Client: A tyrosine on one of the target's loops stands out at this site. The target is bacterial phosphoheptose isomerase 1, and the binder is a 69-residue helical minibinder.

Target sequence: MSDTAFAENYLSKLTELLPKLDREKLGQTIAKMREVRDNDKTIYICGNGGSASIASQMVVDIVKGASYQKKKRFKMIGLTDSMSTLSAYANDVGYDIVFLEPLKNFAVKGDMLITISGSGNSANVLRATEYANEIGVTTVGLTTGDGGKLKDLVDIPLTLPSNHMGHLEDSFFIMSHVLCYAFMEAD

Starting binder: GAEERLAELQQRLFKKLVHEEGYDPEQVIQALFAFDLLQWEAVKAAGDDDEGYERAFEEWAERIRERVS

A model of the two together, with the target as the first chain:
């Protein structure tokens, strides 16, 4: 396969996935984000791998992009942004609680948790989501494949049926941008 | 089920690489995060095969060593 043919095939397969994004659930997520902002509540976000990078970029888009020079500003915290906190918890307590324990310091009823997990089965994400549900925090899960346990655990599941690592991360960025640009452009 | 096996695998990898072999905790966490989906696929492929699970553990320990070295 030539380099040009590879690029064409990659993009063609990605294009087939985009119509499978659940527009109704994306709309529900945007509406909930607006409610959380308007009620002076906080959005938390976490994810594993490339999902952690997407989470950090989403914080930038929301905290700066959707908030700078606006009367209503978002409060958003990336649970992956303090690697020192994550490493201390993983080293001293456990890898499965690295998102859960910091969430306990900040989260209150009416807040929102956005989780990004390719498998939907990562214990650190599942543990944080369980806690969020227990205290009345609205939960959103961006997953792939069959969505794992996370799909059935969150209030708003956003699952994309793909097993290709590149397309999965592309789609997570696309969904993240849809959520963020709703406030940077259309709000 | 398989999700408990994934949690076990990741905790064992962290303990082995950080506590036993002295690798940097932040780099090991970043590697576990980066390959979380692939670790899940390896655990799922092993199913109930304990030998397959242990091979996945040894393979992932080596992959993470290579990344964080």
């Amino acid at each position: 396969m030539s380099d040009t043919a590879f690029a064409e095939n990659y993009l063609s397969k990605l294009t087939e996935l985009l119509p499978k994004l659940d527009r109704e659930k994306l709309g529900q997520t945007i509406a909930k984000m607006r409610e959380v902002r308007d009620n002076d509540k906080t959005i938390y976000i976490c994810g594993n791998g490339g999902s952690a990078s997407i989470a950090s970029q989403m914080v930038v888009d929301i905290v700066k992009g959707a908030s700078y020079q606006k009367k209503k500003r978002f409060k958003m915290i990336g649970l992956t942004d303090s690697m020192s906190t994550l490493s201390a918890y993983a080293n001293d307590v456990g890898y499965d609680i690295v998102f859960l324990e910091p969430l306990k310091n900040f989260a209150v009823k009416g807040d929102m948790l956005i989780t990004i997990s390719g498998s939907g089965n990562s214990a650190n994400v599942l543990r944080a989501t369980e806690y969020a549900n227990e205290i009345g925090v609205t939960t959103v899960g961006l997953t792939t494949g069959d969505g794992g346990k996370l799909k059935d655990l969150v209030d708003i599941p956003l699952t994309l049926p793909s097993n290709h690592m590149g397309h999965l991360e592309d789609s997570f960025f696309i969904m993240s941008h849809v959520l963020c640009y709703a406030f940077m452009e259309a709000d | 089920g398989a999700e408990e096996r994934l949690a076990e695998l990741q905790q064992r990898l962290f303990k082995k690489l950080v506590h036993e072999e002295g690798y940097d905790p932040e780099q090991v966490i970043q590697a576990l995060f980066a390959f979380d989906l692939l670790q899940w696929e390896a655990v799922k492929a092993a199913g109930d095969d304990d030998e397959g699970y242990e091979r996945a553990f040894e393979e992932w320990a080596e992959r993470i060593r290579e990344r964080v070295s």

Consultant: That tyrosine is the target's Y95, which meets the binder's first two helices. Every structure and binding outcome here is computed, not measured. Each variant is compared with the template, meaning the best design so far.

Client: What happens with L to Y at position 32 and F to Q at position 33?

Consultant: The pair is predicted to impair binding severely, leaving no reliable pose. In the binder's second helix, L32 rests on the target's Y95, while F33 nestles among N48, L86, Y95 and F99. Putting polar glutamine into that largely hydrophobic pocket is a plausible cause, though either swap could contribute.

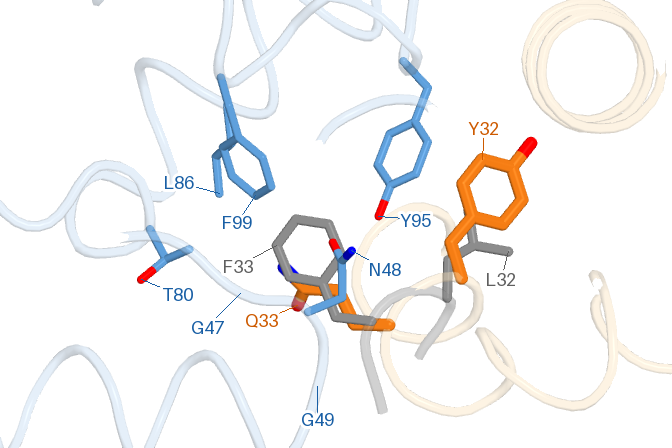
L32Y and F33Q near target N48, L86, Y95 and F99, with old side chains gray, new ones orange and target residues blue. The close-ups each come from a single predicted structure, whose polar contacts are dashed; the description keeps to bonds found in a majority of the models.

Client: And H to T at position 19, with L to W at position 32?

Consultant: These are expected to reduce affinity sharply, and the binder cannot be placed with confidence. H19, in the first helix, hydrogen-bonds to the target's N91, including its backbone. Threonine may be too short for that, and tryptophan may crowd Y95.

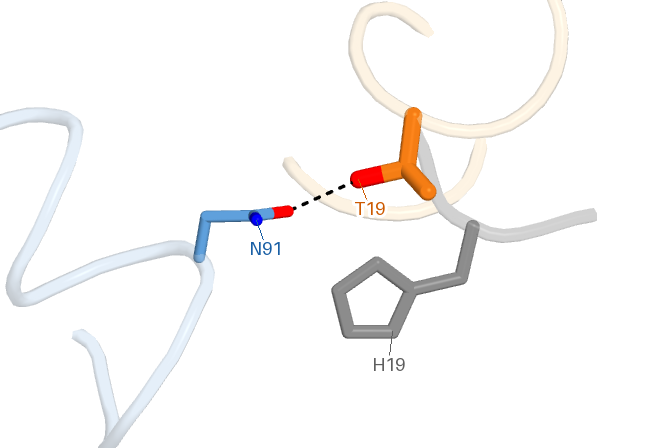
H19T beside target N91.

Client: What about L to R at position 6 and F to H at position 33?

Consultant: That is computed to be highly unfavorable, again without a dependable pose. L6 only grazes the target's N121 and S122, so F33 has more to lose. Histidine keeps a ring but is more polar, which may suit the pocket poorly. The arginine could also matter.

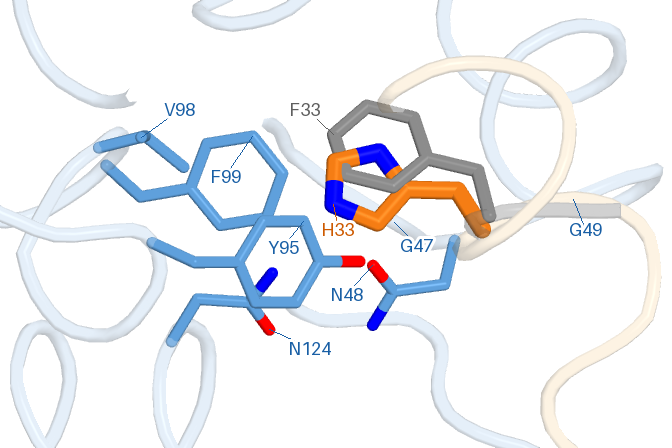
F33H overlaid on the template's pose, near target N48, G49, Y95 and F99.

Client: How about Q to M at position 11 and A to L at position 34?

Consultant: They are predicted to be harmless, with no clear gain, so the template stays. Methionine lies against the target's D96, which glutamine only brushes. Position 34 skims the target's G49 with either side chain, apparently leaving room for leucine.

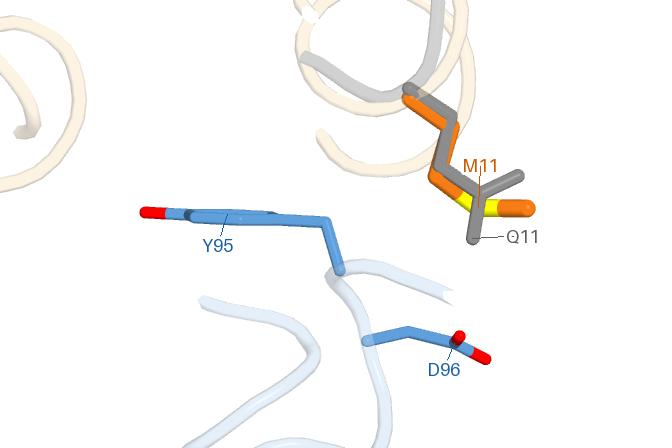
Q11M beside target Y95 and D96.

Client: Suppose we take Q to Y at position 11 and F to I at position 14?

Consultant: This variant is predicted to be very harmful, and no trustworthy pose emerges. F14 covers the target's A90 and N91, and branched isoleucine may not reproduce its flat face. Tyrosine might also fit badly beside Y95 and D96.

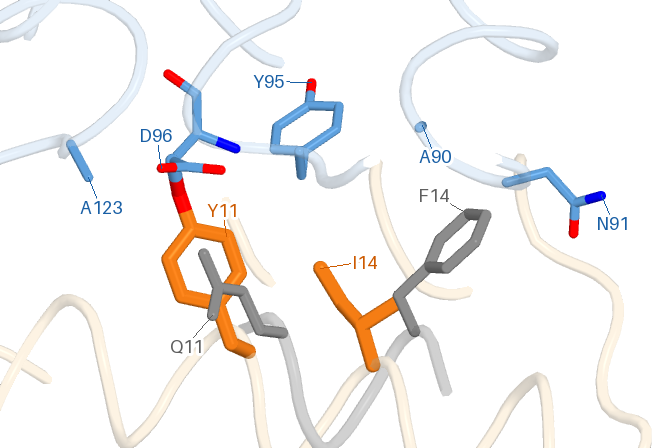
Q11Y and F14I near target A90, N91, Y95 and D96.

Client: What of E to D at position 4 and Q to N at position 11?

Consultant: Together they are predicted to improve binding, and this becomes the template. N11 hydrogen-bonds to the target's D96 and the backbone of Y95, suggesting that the shorter amide suits this loop. D4 just reaches the target's positively charged R127, where E4 has no lasting contact. The binder's E3 also trades N121 for L126, so the credit cannot be assigned to one swap.

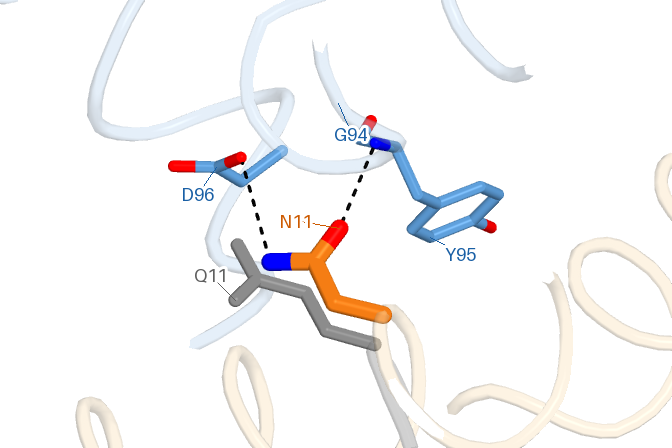
Q11N beside target G94, Y95 and D96.

Client: And F to M at position 33, with L to F at position 37?

Consultant: The pair is expected to enhance affinity, so both swaps join the template. M33 gives up the target's L86 and F99 but reaches T80, retaining N48, Y95 and the backbone hydrogen bond to G49. Its backbone also bonds to Y95. F37 adds G118 to leucine's contacts with S119 and M165. Flexible, nonpolar methionine may adapt to the pocket while the ring covers more surface nearby.

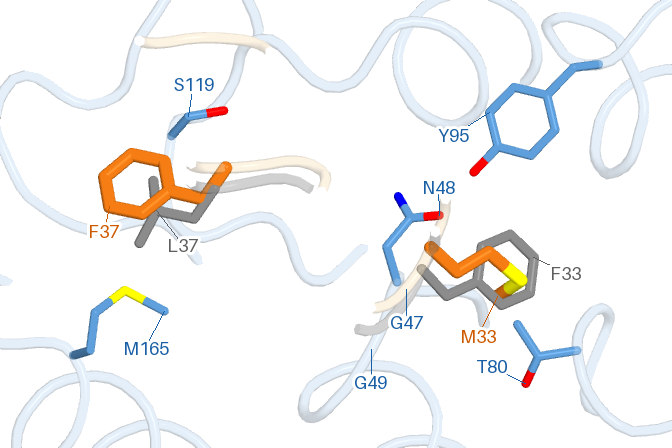
F33M and L37F near target N48, T80, Y95, S119 and M165.

Client: What do A to N at position 7 and Q to N at position 30 do?

Consultant: They are predicted to impair binding greatly. Position 7 moves from the target's D96 to A123, and the shorter N30 nearly loses M83. Despite new contacts elsewhere, the first helix loses E3's contact with L126, N11's bond to D96 and a salt bridge that D4 now makes with R127 in the template. Extra bulk at position 7 may displace that helix.

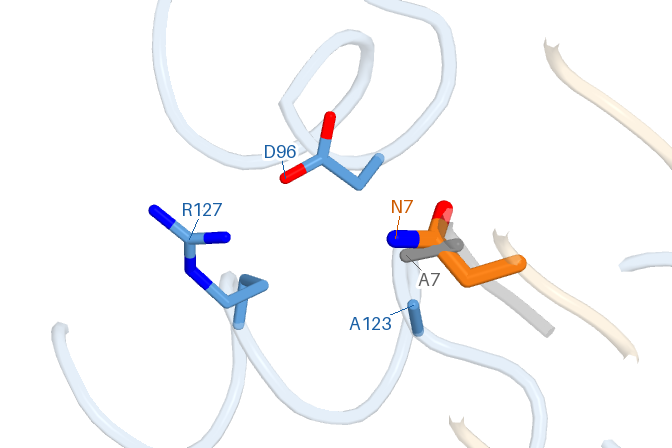
A7N near target D96, A123 and R127.

Client: How do E to G at position 26 and W to M at position 40 fare?

Consultant: The combination is computed to be strongly unfavorable. Glycine all but abandons the target's M83, and methionine keeps N121 but loses the S119 contact that tryptophan makes. Both shrink the second helix's footprint, and glycine may also loosen the helix.

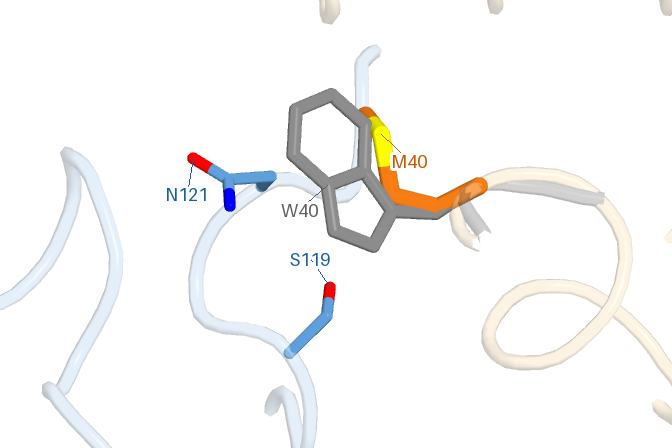
W40M beside target S119 and N121.

Client: What about N to V at position 11 and M to N at position 33?

Consultant: A steep drop in affinity is expected, with no credible pose. Valine cannot offer side-chain hydrogen bonds to the target's Y95 and D96, and asparagine puts a short, polar group in methionine's pocket. Either could be responsible.

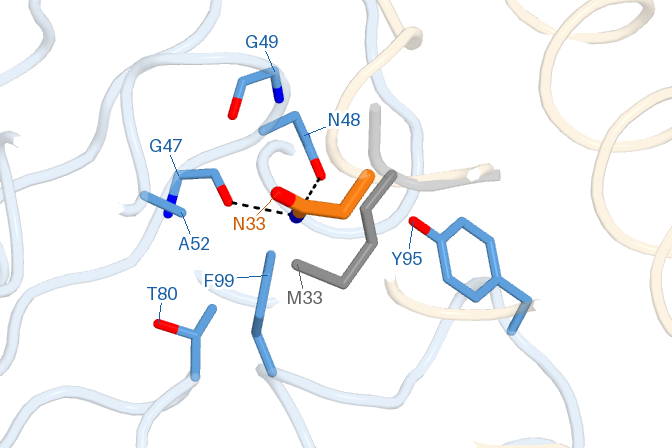
M33N near target N48, G49, T80, Y95 and F99.

Client: And L to Y at position 6, with A to G at position 34?

Consultant: These are predicted to be very harmful. Tyrosine presses more closely than leucine on the target's N121 and S122, but the binder's E3, D4 and A7 lose L126, R127 and D96, respectively. The ring may push the first helix aside. G34 still skims G49, though it could destabilize the second helix.

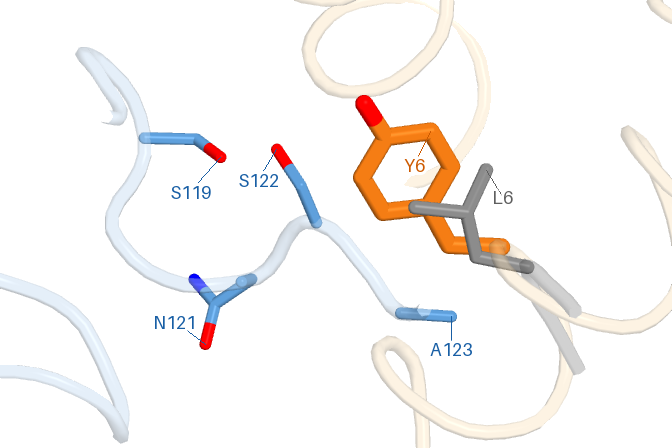
L6Y near target S119, N121, S122 and A123.

Client: What follows from I to V at position 29 and W to F at position 60?

Consultant: They are predicted to be helpful, and both enter the template. Valine keeps the target's M83 and S87 while releasing A90, and the binder's E26 gains a hydrogen bond to S84. A smaller side chain may let the second helix settle better. Position 60, in the third helix, has no persistent target contact either way, so any effect there is presumably indirect.

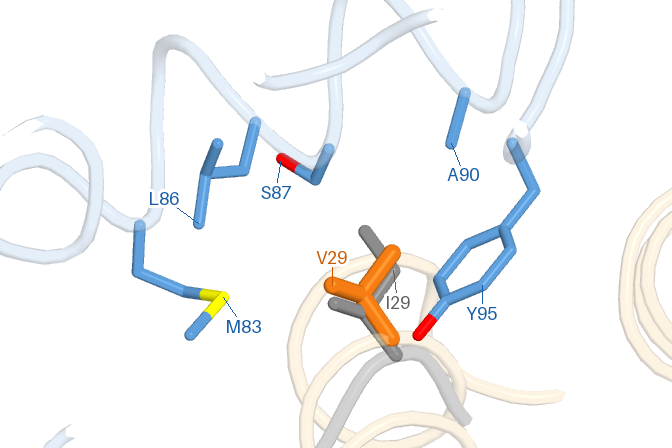
I29V near target M83, L86, S87, A90 and Y95.

Client: How about Q to M at position 39 and K to E at position 44?

Consultant: Predicted binding is essentially unchanged, and the template stands. Neither second-helix position holds onto the target before or after, which probably explains why even a charge reversal is tolerated.

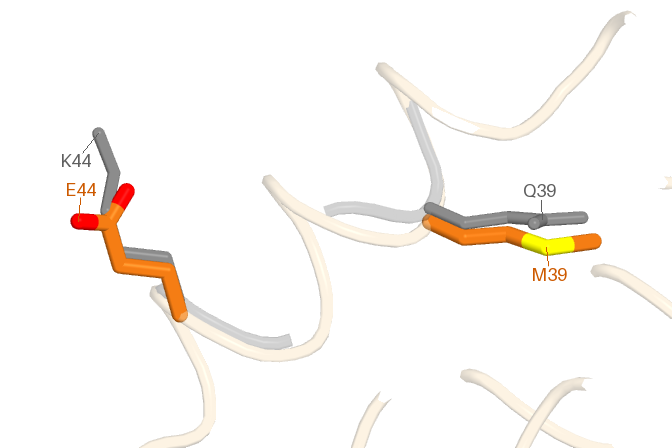
Q39M and K44E, with no target residue close enough to draw.

Client: And L to E at position 38, with E to R at position 41?

Consultant: These swaps are computed to be neutral and are not kept. L38 meets the target's M165 in the starting design, but in this template neither position has a stable contact, and the new charges find no target partner.

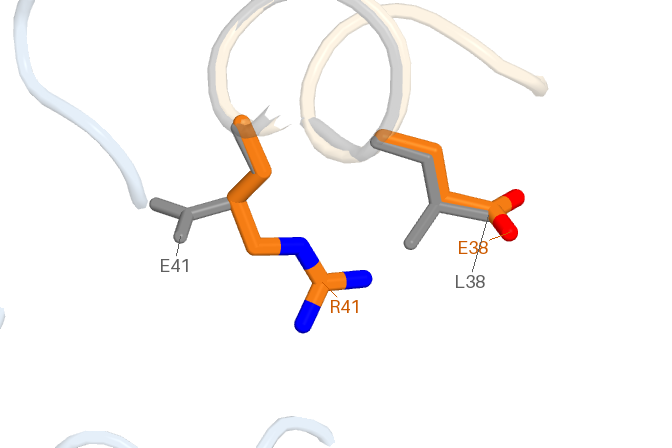
L38E and E41R, with no target residue near enough to show.

Client: What about A to L at position 7 and V to Y at position 29?

Consultant: The variant is expected to reduce affinity substantially. Tyrosine extends beyond valine's contacts to the target's L86, A90, Y95 and V98, and leucine adds A123 to D96. Yet the binder's E3, D4 and N11 lose the same interactions as with asparagine at position 7. That recurrence suggests the position needs to stay small, although tyrosine may also wedge the surfaces apart.

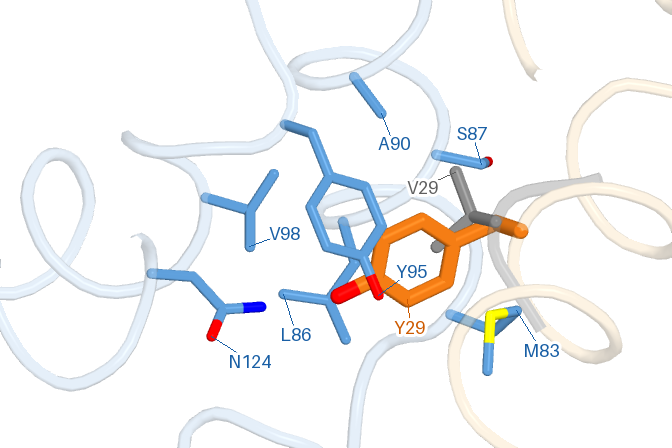
V29Y near target M83, L86, S87, A90, Y95 and V98.

Client: And F to D at position 14, with L to E at position 32?

Consultant: This is predicted to impair binding badly. D14 keeps the target's N91 but loses A90, while E32 still lies against Y95. Both put charge where nonpolar side chains cover the target, probably paying to shed water without a compensating salt bridge.

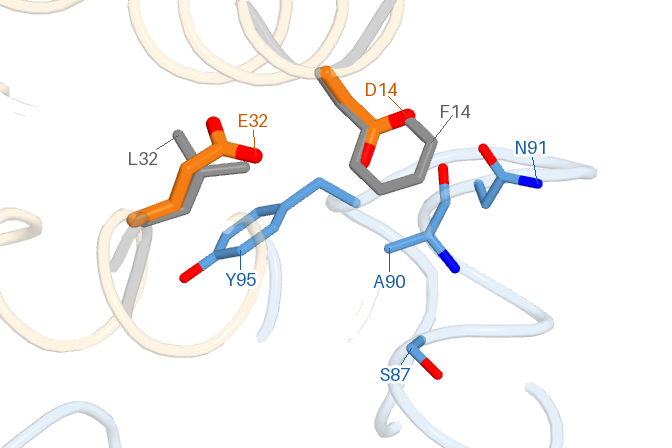
F14D and L32E near target S87, A90, N91 and Y95.

Client: Which design comes out best overall?

Consultant: The template carrying E4D, Q11N, I29V, F33M, L37F and W60F. It is predicted to bind far better than the start, with a confidently modelled interface.

Final binder: GAEDRLAELQNRLFKKLVHEEGYDPEQVVQALMAFDFLQWEAVKAAGDDDEGYERAFEEFAERIRERVS

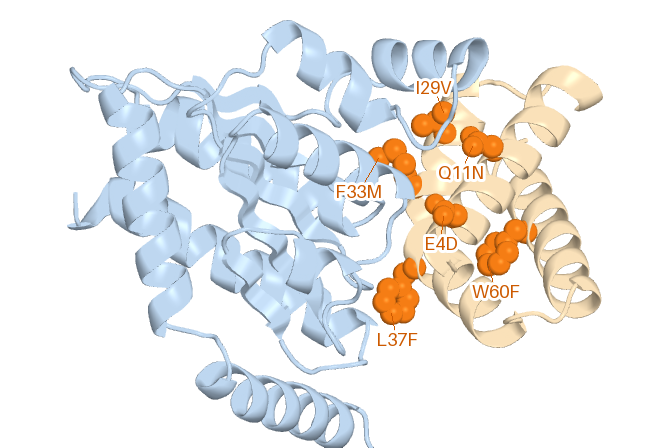
The whole final complex, with the target pale blue, the binder pale orange and side chains that differ from the start as orange spheres.

Client: So what does this target want from a binder?

Consultant: The predictions favor nonpolar packing around the target's Y95, bordered by short polar contacts. On the binder, that means leucine at 32, methionine or phenylalanine at 33 and compact valine at 29. They also favor aromatic side chains at 14 over the target's A90 and N91, at 37 against G118, S119 and M165, and at 40 on S119 and N121.

For polar contacts, the best model pairs the binder's D4 with R127, N11 with Y95 and D96, H19 with N91, E26 with S84 and D36 with S122, while Q30 rests on M83. Positions 38, 39, 41 and 44 appear tolerant.

The predictions argue against polar side chains at 33, charged or bulkier ones at 32, replacing the ring at 14, extra bulk at 6, 7 or 29, and glycine in the second helix. Because the swaps come in pairs, each preference is an inference. Added contact appears to help only when the existing interface stays largely in place.